The starting design is a 73-residue minibinder that lays three helices and a short strand against its target, the [ribosomal protein bS18]-alanine N-acetyltransferase from Acidobacteriota. All structures and binding outcomes here are computed predictions, with nothing measured in an assay.

Target sequence: MSKPHRIRPIEPAHIAALIELGRETNLSPWAAHDYLSELKDKNSIMLRLETDENRTIGFIVGRLITCADAVAVDAEIYNIAVSPEHQQEGNGQMLFDEFLRHCRERDVRRIWLEVRVSNEQAIAFYVRNSFAVQQLRKDLYRAPAEDGFLMSRTL

Starting binder: QLTEFDRALRILGRILSRPGFGPREIEEAKAWMRRERRDDRRDRDRDRDRSFRRFLASRARRRARGQDPPAGI

Modelled complex:
């Protein structure tokens, strides 16, 4: 019986793996300094999926959005990626479920995200996870220019 | 515009044709279409609108700090 994959916090030592995963999955590129800056923000939720051999095979990055009195928070997802060799095995769902657990612990009421309209696989994943399209935004993305969906779900 | 709206509808229709989607997902897509075309805003979800404004403000602060836009997936 194979050992289950584990979800752990992202640490600076893992950033090189995140950059490579982003390249392999065609994410908008973040540089090391973007990940380091996000790690310093206490409202960030940054989780990695690792094998029993301690290889990072996926991650999710998002953030809590707080109001002035720290009452009634929302959240957003920036990135979710799984190594191509480990896709279609429920690993993206594991990452999202753990992100959702963090959001629930903080009484988050709604999660937002942006996605290219051409990214039908990601849109299908989000719809299966109760996200609905809230707005179509023209030219939300660059390089190449492309419309995007703003999607959200309640908790 | 209607052309962008029709394109979005075709994309959603293709996705919702996949196995595992049913009437609930279709009704959510229809609800979005009604919100996009409705002149009367009395039926809007005000909590959603406030949440949306907070989200947009969060994006604006990140851009003002020189951070790259969030990656799409």
């Amino acid at each position: 019986m194979s050992k289950p994959h584990r979800i752990r916090p992202i640490e600076p030592a893992h950033i090189a793996a995140l950059i490579e995963l982003g390249r392999e999955t065609n994410l908008s590129p973040w540089a090391a300094h973007d990940y380091l800056s996000e790690l310093k923000d206490k409202n960030s939720i940054m989780l990695r999926l690792e094998t029993d051999e301690n290889r990072t095979i996926g991650f999710i990055v998002g953030r809590l959005i707080t109001c002035a009195d720290a009452v009634a928070v929302d959240a957003e997802i920036y990135n979710i990626a799984v190594s191509p060799e480990h896709q279609q095995e429920g690993n993206g769902q594991m990452l999202f479920d753990e992100f959702l657990r963090h959001c629930r612990e903080r009484d988050v009421r709604r999660i937002w995200l942006e996605v290219r309209v051409s990214n039908e696989q990601a849109i299908a994943f989000y719809v299966r996870n109760s996200f609905a399209v809230q707005q179509l935004r023209k030219d939300l993305y660059r390089a190449p220019a492309e419309d995007g969906f703003l999607m959200s779900r309640t908790l | 515009q209607l052309t962008e709206f029709d394109r979005a509808l075709r994309i959603l229709g293709r996705i919702l044709s996949r196995p595992g989607f049913g009437p609930r997902e279709i009704e959510e897509a229809k609800a979005w279409m009604r919100r996009e075309r409705r002149d009367d805003r009395r039926d809007r979800d005000r909590d959603r609108d406030r949440s949306f404004r907070r989200f947009l403000a969060s994006r604006a602060r990140r851009r003002a700090r020189g951070q790259d836009p969030p990656a799409g997936i």

The binder's first helix rests against the target helix bearing E120 and A124, and against nearby F149. Its second helix meets target V127, V133 and Q134. Its third crosses the target's sheet, over I65, W112, L150 and the acidic D74, E76 and E114, while its tail reaches target Y78 and I80. Each round mutates the baseline, the best design so far.

Round 1 tries S58R. In the binder's third helix, S58 sits against target I65 and hydrogen-bonds to E76. Scoring S58R suggests much poorer predicted binding to the target. The model can no longer place the binder with confidence. Although arginine could pair with a glutamate, it is probably too bulky for this spot.

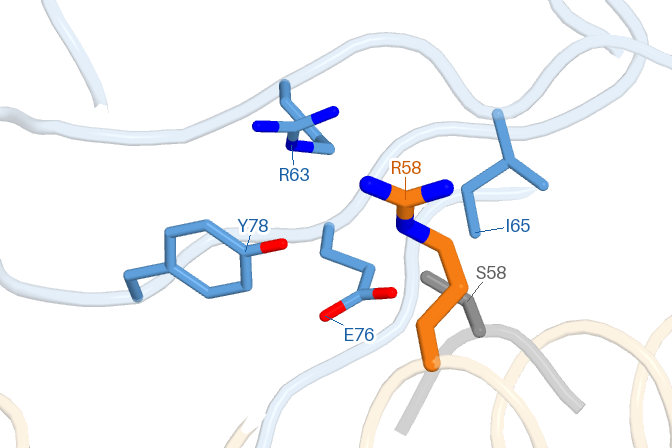
S58R beside target R63, I65, E76 and Y78, with the old side chain gray, the new one orange and the target's residues blue. Only one of the repeated predictions is pictured each time, with dashes for its possible hydrogen bonds; the text follows the consensus of the predictions, so the two can differ.

Round 2 combines F52Y, R62K and Q67A. F52 lies on target W112 and L150, R62 engages E76 and Y78, and Q67 grazes S37 and E38. Here's what the trio does in the model: it keeps affinity about unchanged. Y52 retains both packing partners and adds a hydrogen bond to target Q135, K62 moves its salt bridge from target E76 to E38, and A67 makes no lasting contact. Keeping the ring and the charge may preserve what matters.

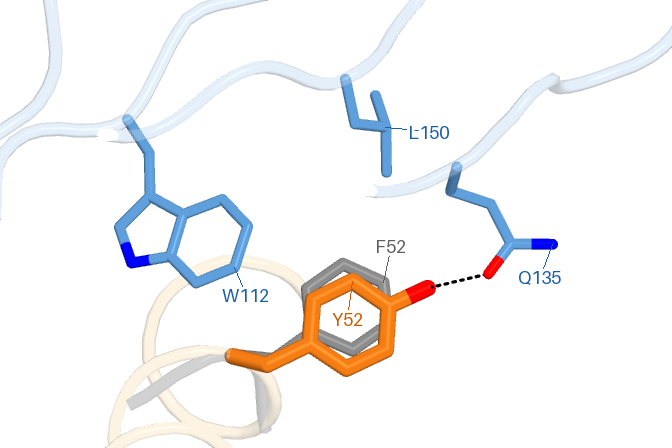
F52Y with target W112, Q135 and L150.

Round 3 tests F52T, again replacing the ring that covers target W112 and L150. The F52T variant is predicted to show weaker binding than the baseline. No reliable pose emerges. Short, branched threonine likely cannot reach across this hydrophobic patch, and it is also a poor helix former.

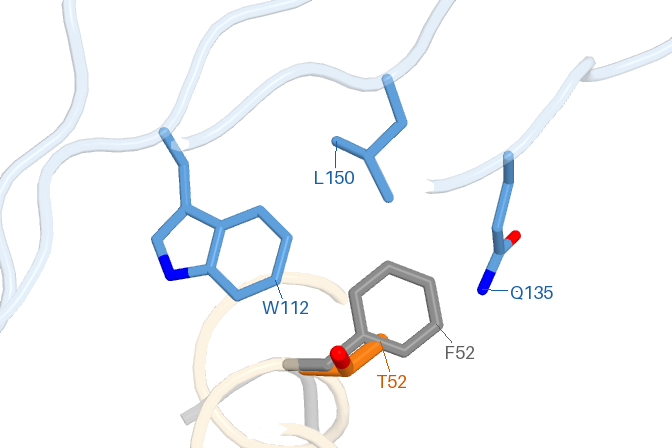
F52T with target W112, Q135 and L150.

Round 4 makes P19Q at the end of the binder's first helix, where proline has no stable target contact. For the binder carrying P19Q, the predicted association is strongly favored over the baseline. Q19 packs against target E120 and A124, while binder L16 gains A124 and W32 gains S130 and F131. Earlier in the helix, R7 loses its salt bridge to target D147, and A8 and I11 lose some packing. Glutamine offers reach and a backbone NH that proline lacks, which may let the helix settle better. P19Q joins the baseline.

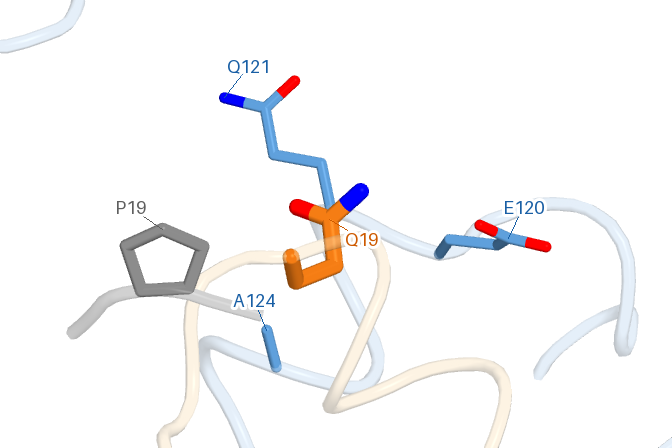
P19Q near target E120, Q121 and A124, with the old binder laid onto the new pose.

Round 5 brings W32R, Q67G and I73V. W32 covers target S130, F131 and A132, Q67 brushes W30 and D34, and I73 packs against I80, A122 and F125. The way I read the prediction, this set is a non-event for binding. R32 keeps target S130 and A132 and hydrogen-bonds to the F131 backbone, G67 has no steady partner, and V73 retains only I80. A new salt bridge from binder E36 to target R110 may help offset the losses.

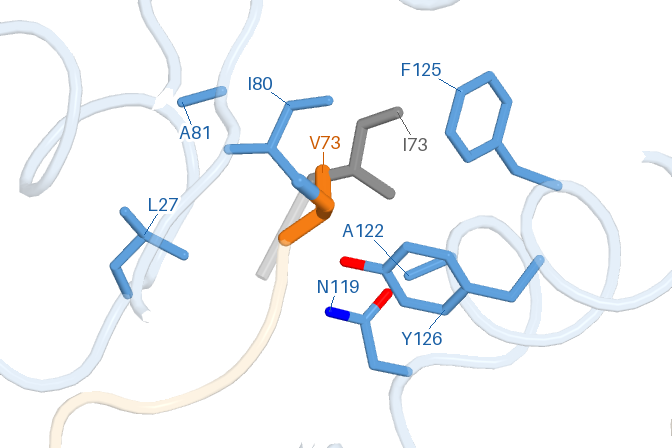
I73V among target I80, A122, F125 and Y126.

Round 6 tries R63Q, at a binder arginine close to the likewise positive target R142. With R63Q, the binder may well bind about as before, the model suggests. Q63 makes no persistent contact. The like-charge pairing disappears, but it probably cost little.

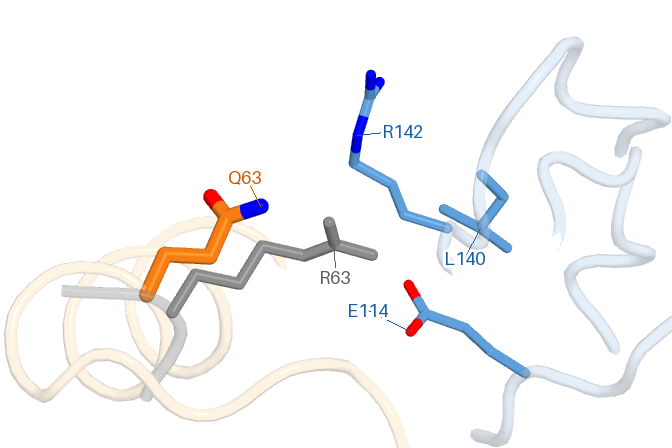
R63Q near target E114, L140 and R142.

Round 7 combines R7I, L12I and F55P. R7 skims target L136, L12 rests on V133, and F55 covers E76, W112, E114 and L150. Scoring these mutations suggests poorer modelled binding. I7 still skims target L136 and I12 adds F149, but P55 loses its contacts, the pose shifts, and binder S51 gives up its hydrogen bonds to target D74 and W112. Proline, which removes the ring and disrupts helices, is the likeliest cause, though it is not tested alone.

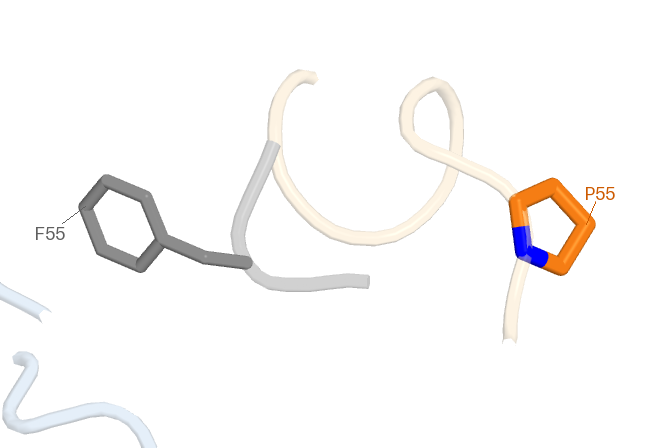
F55P, with the old binder laid onto the new pose and no target residue near enough to draw.

Round 8 introduces F5M, L12F and R54K. F5 lightly touches target V133 and Q134, L12 packs against V133, and R54 lies on I65 and V73 while pairing with D74. Here's the predicted effect on this binder: affinity falls sharply. M5 drops out of contact, K54 keeps the salt bridge, and F12 spreads over target I123, V127 and V133. Binder L16 and M33 lose packing on target A124 and V127, respectively. The larger F12 may crowd its neighbors, but the three effects cannot be separated.

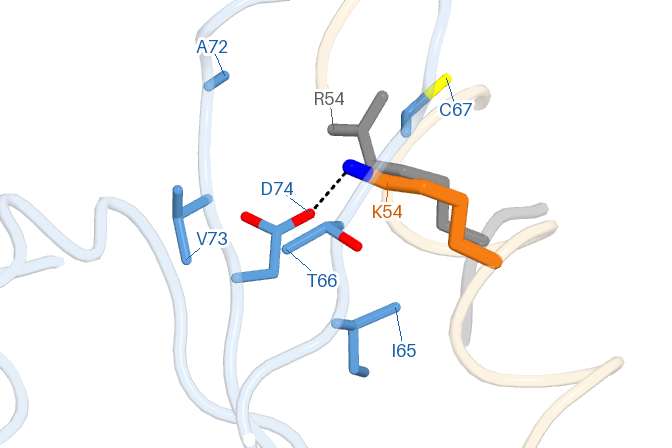
R54K beside target I65, C67, V73 and D74.

Round 9 tests F5W, at the first-helix residue that grazes target V133 and Q134. The F5W variant will presumably bind on par with the baseline, going by the model. W5 hydrogen-bonds to the target's V133 backbone and packs against Q134. At the rim of the interface, these additions seem to be worth little.

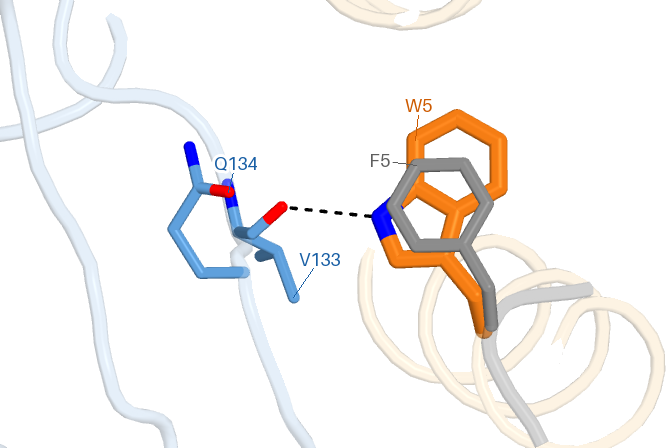
F5W with target V133 and Q134.

Round 10 makes F55W, replacing the ring over target E76, W112, E114 and L150. For the binder carrying F55W, the computed association is about level with the baseline. W55 keeps those partners, adds target I65 and L113, and hydrogen-bonds to E76. The site apparently has room for a larger ring, but phenylalanine may already cover enough.

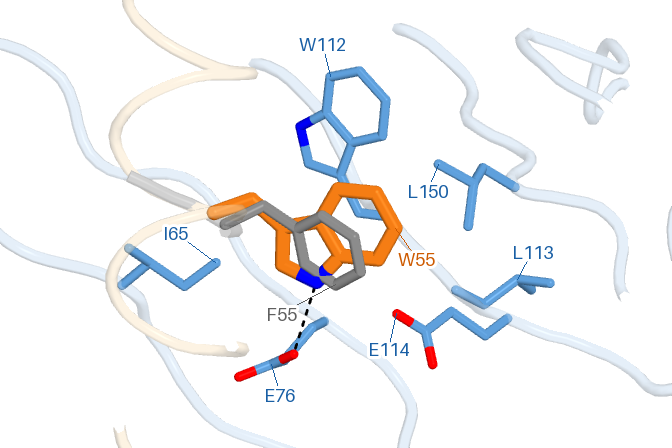
F55W among target I65, E76, W112, L113, E114 and L150.

Round 11 groups K30L, Q67N and I73A. K30 has no regular partner, Q67 brushes target W30 and D34, and I73 sits against I80, A122 and F125. As I see the modelled result, binding neither gains nor loses. L30 stays out of contact, N67 grazes target D34, and A73 touches I80 and Y126. Together with the valine variant, this suggests that the tail does not depend on a large side chain at 73.

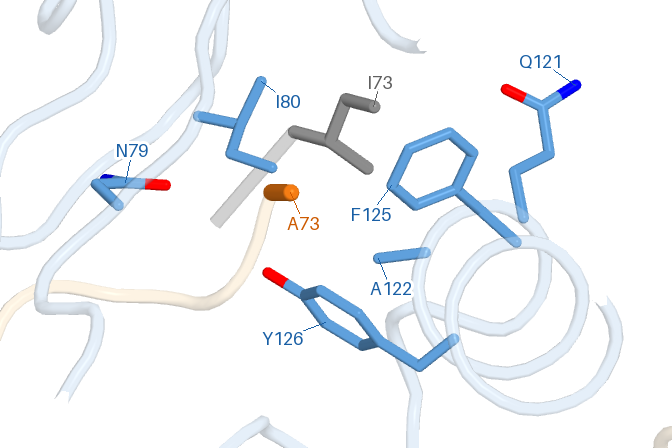
I73A among target I80, A122, F125 and Y126.

Round 12 tries D40E in the second helix, where D40 forms a salt bridge with target R110. With D40E, the binder is expected to hold the target much as before. The longer E40 keeps the charge but loses the bridge. That pair is probably a minor contributor, as ion pairs exposed to water often are.

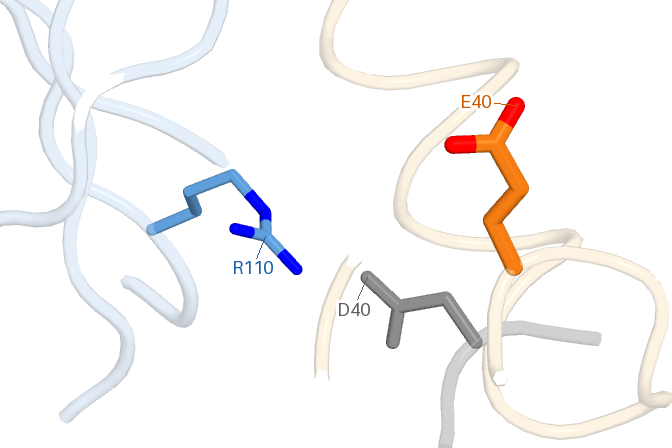
D40E near target R110.

Round 13 makes P69Q, at a loop proline resting on target Y141. Scoring P69Q suggests that computed binding is essentially unchanged. Q69 only brushes target E114 and Y141, so neither proline's stiffness nor its packing seems essential here.

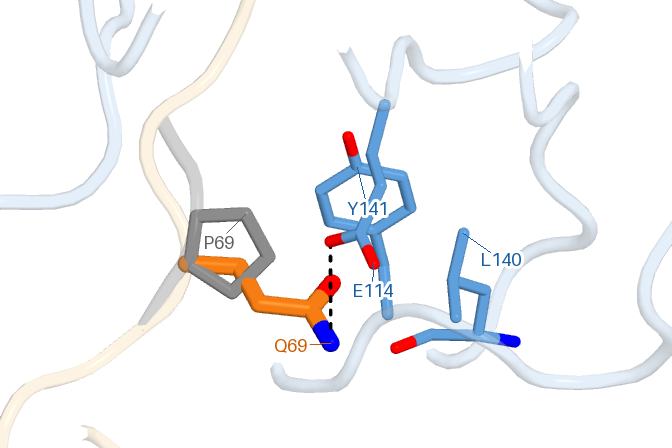
P69Q near target E114, L140 and Y141.

Round 14 tests R54M. R54 packs against target I65 and V73 and pairs with D74. Here's what R54M does in the prediction: it leaves affinity about where it was. M54 lies on target I65 and T66, with no salt bridge. The charge therefore looks dispensable, perhaps because a long nonpolar chain packs well enough. This also makes the conservative R54K a less likely cause of the drop in round 8.

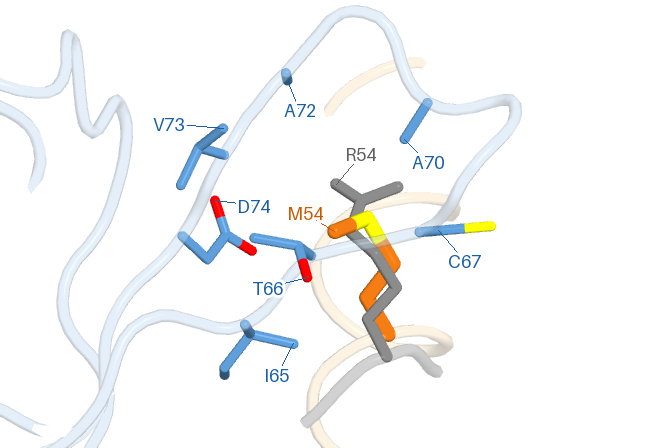
R54M beside target I65, T66, V73 and D74.

Round 15 introduces D68W, at a loop residue in glancing contact with target W30. The D68W variant is predicted to bind on par with the baseline. W68 finds target L140, while binder P70 loses its packing on target Y78. One contact may simply be traded for another.

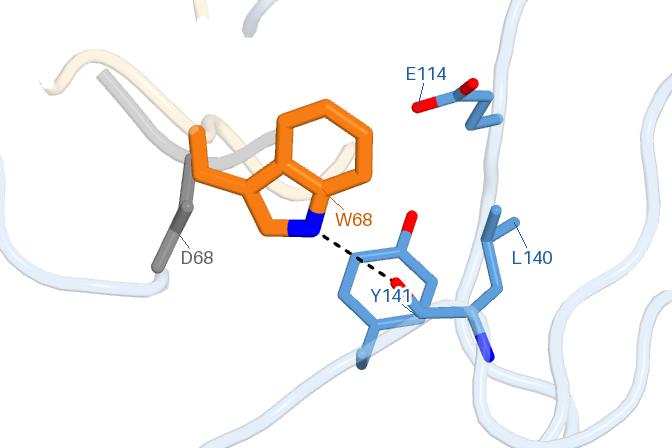
D68W near target E114, L140 and Y141.

Round 16 tries L16F in the first helix, where L16 nestles against target A124 and V127. For the binder carrying L16F, the predicted association is heavily disfavored relative to the baseline. F16 keeps only target V127, and binder F21 loses its own contact with that valine. The rigid ring probably fits poorly between the helices and displaces its neighbor, so extra hydrophobic bulk does not help.

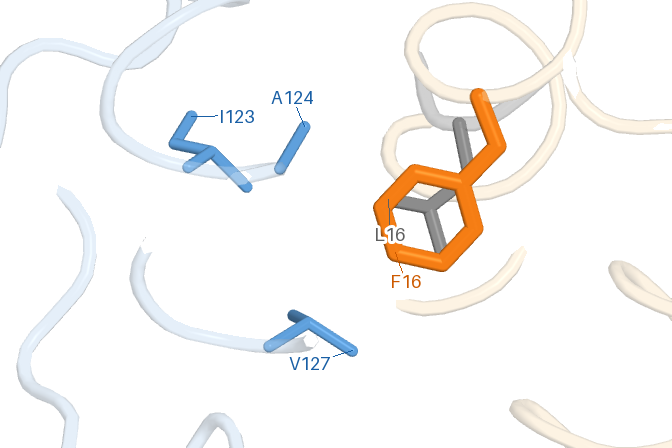
L16F against target I123, A124 and V127.

Round 17 makes S58A, replacing the serine that touches target I65 and hydrogen-bonds to E76. The way I read the model, S58A is neutral for binding. A58 keeps the packing and gives up the hydrogen bond. Set beside S58R, this suggests that small size matters more here than the hydroxyl.

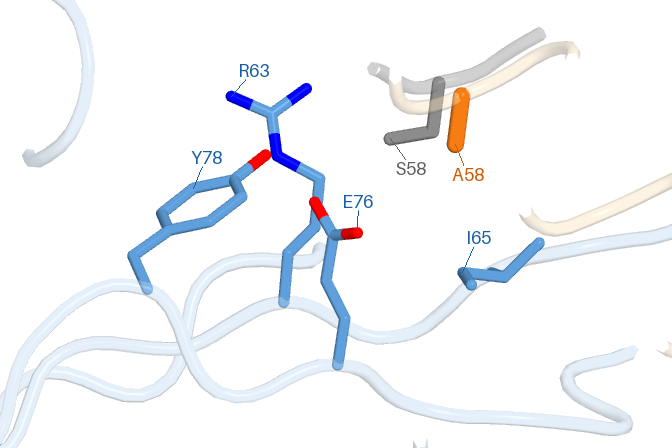
S58A beside target R63, I65, E76 and Y78.

Round 18 combines R10E, Q19R and D39R. R10 and D39 have no steady partners, while Q19 lies on target E120 and A124. With these mutations, the binder may well bind as before, according to the prediction. E10 and R39 remain out of contact, and R19 keeps both partners and adds target Q121. No salt bridge to E120 appears from R19, so this position seems to work through packing and backbone shape.

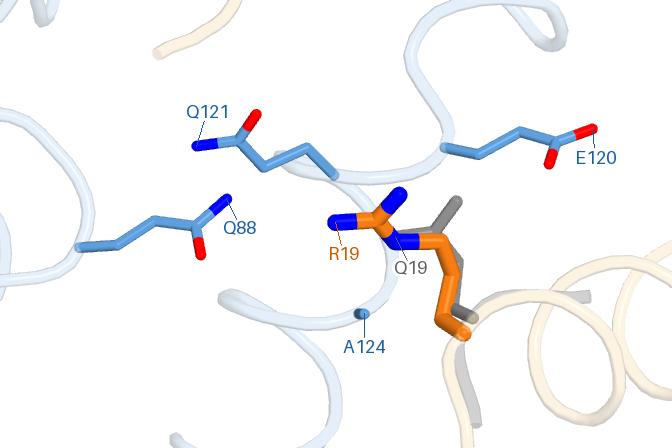
Q19R near target E120, Q121 and A124.

Round 19 brings R46G, F52M and P70D. R46 sits in a loop without lasting target contact, F52 covers target W112 and L150, and P70 rests on Y78. Scoring this combination suggests better predicted binding, and all three mutations enter the baseline. G46 has no partner, and M52 keeps target W112, plausibly supplying the reach that threonine lacked. D70 packs against target L27, hydrogen-bonds to S28 and N79, and pairs its backbone with those of Y78 and I80. Removing proline frees an NH for strand pairing, an appealing explanation, although no variant isolates it.

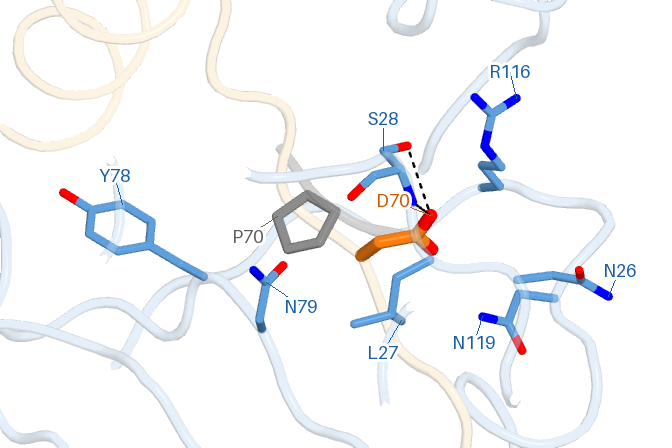
P70D among target L27, S28, Y78 and N79.

The best design overall carries P19Q, R46G, F52M and P70D. It is predicted to bind far better than the starting design, with a confidently modelled interface.

Final binder: QLTEFDRALRILGRILSRQGFGPREIEEAKAWMRRERRDDRRDRDGDRDRSMRRFLASRARRRARGQDPDAGI

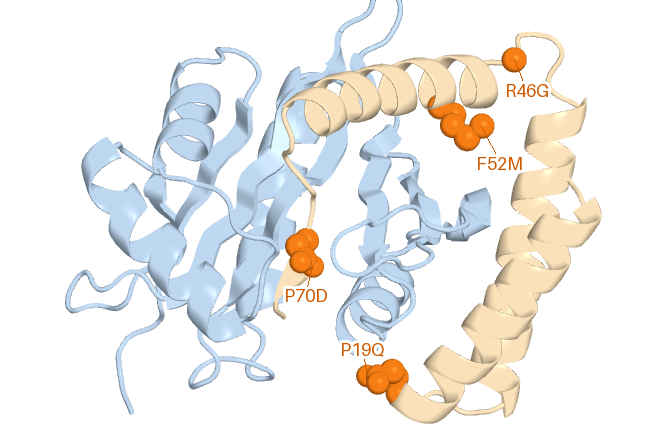
The final complex, with the target pale blue, the binder pale orange and the side chains that differ from the start as orange spheres.

Against the target helix bearing E120, A124 and V127, the predictions favor a snug leucine at binder position 16 and a long side chain, such as glutamine or arginine, at 19. They argue against phenylalanine at 16 and, less certainly, at 12. Over the target's sheet, they favor a sizeable residue at 52 that reaches W112, an aromatic ring at 55, and a small serine or alanine at 58. Threonine at 52, arginine at 58 and probably proline at 55 are best avoided.

In the tail, the favored design has aspartate at 70 and pairs its backbone with target Y78, I80 and V82. Extra contacts at binder positions 5 and 68 earn little, and the salt bridges from 40 and 54 appear optional. Above all, the predictions favor side chains sized to their sites and a backbone free to settle against the target.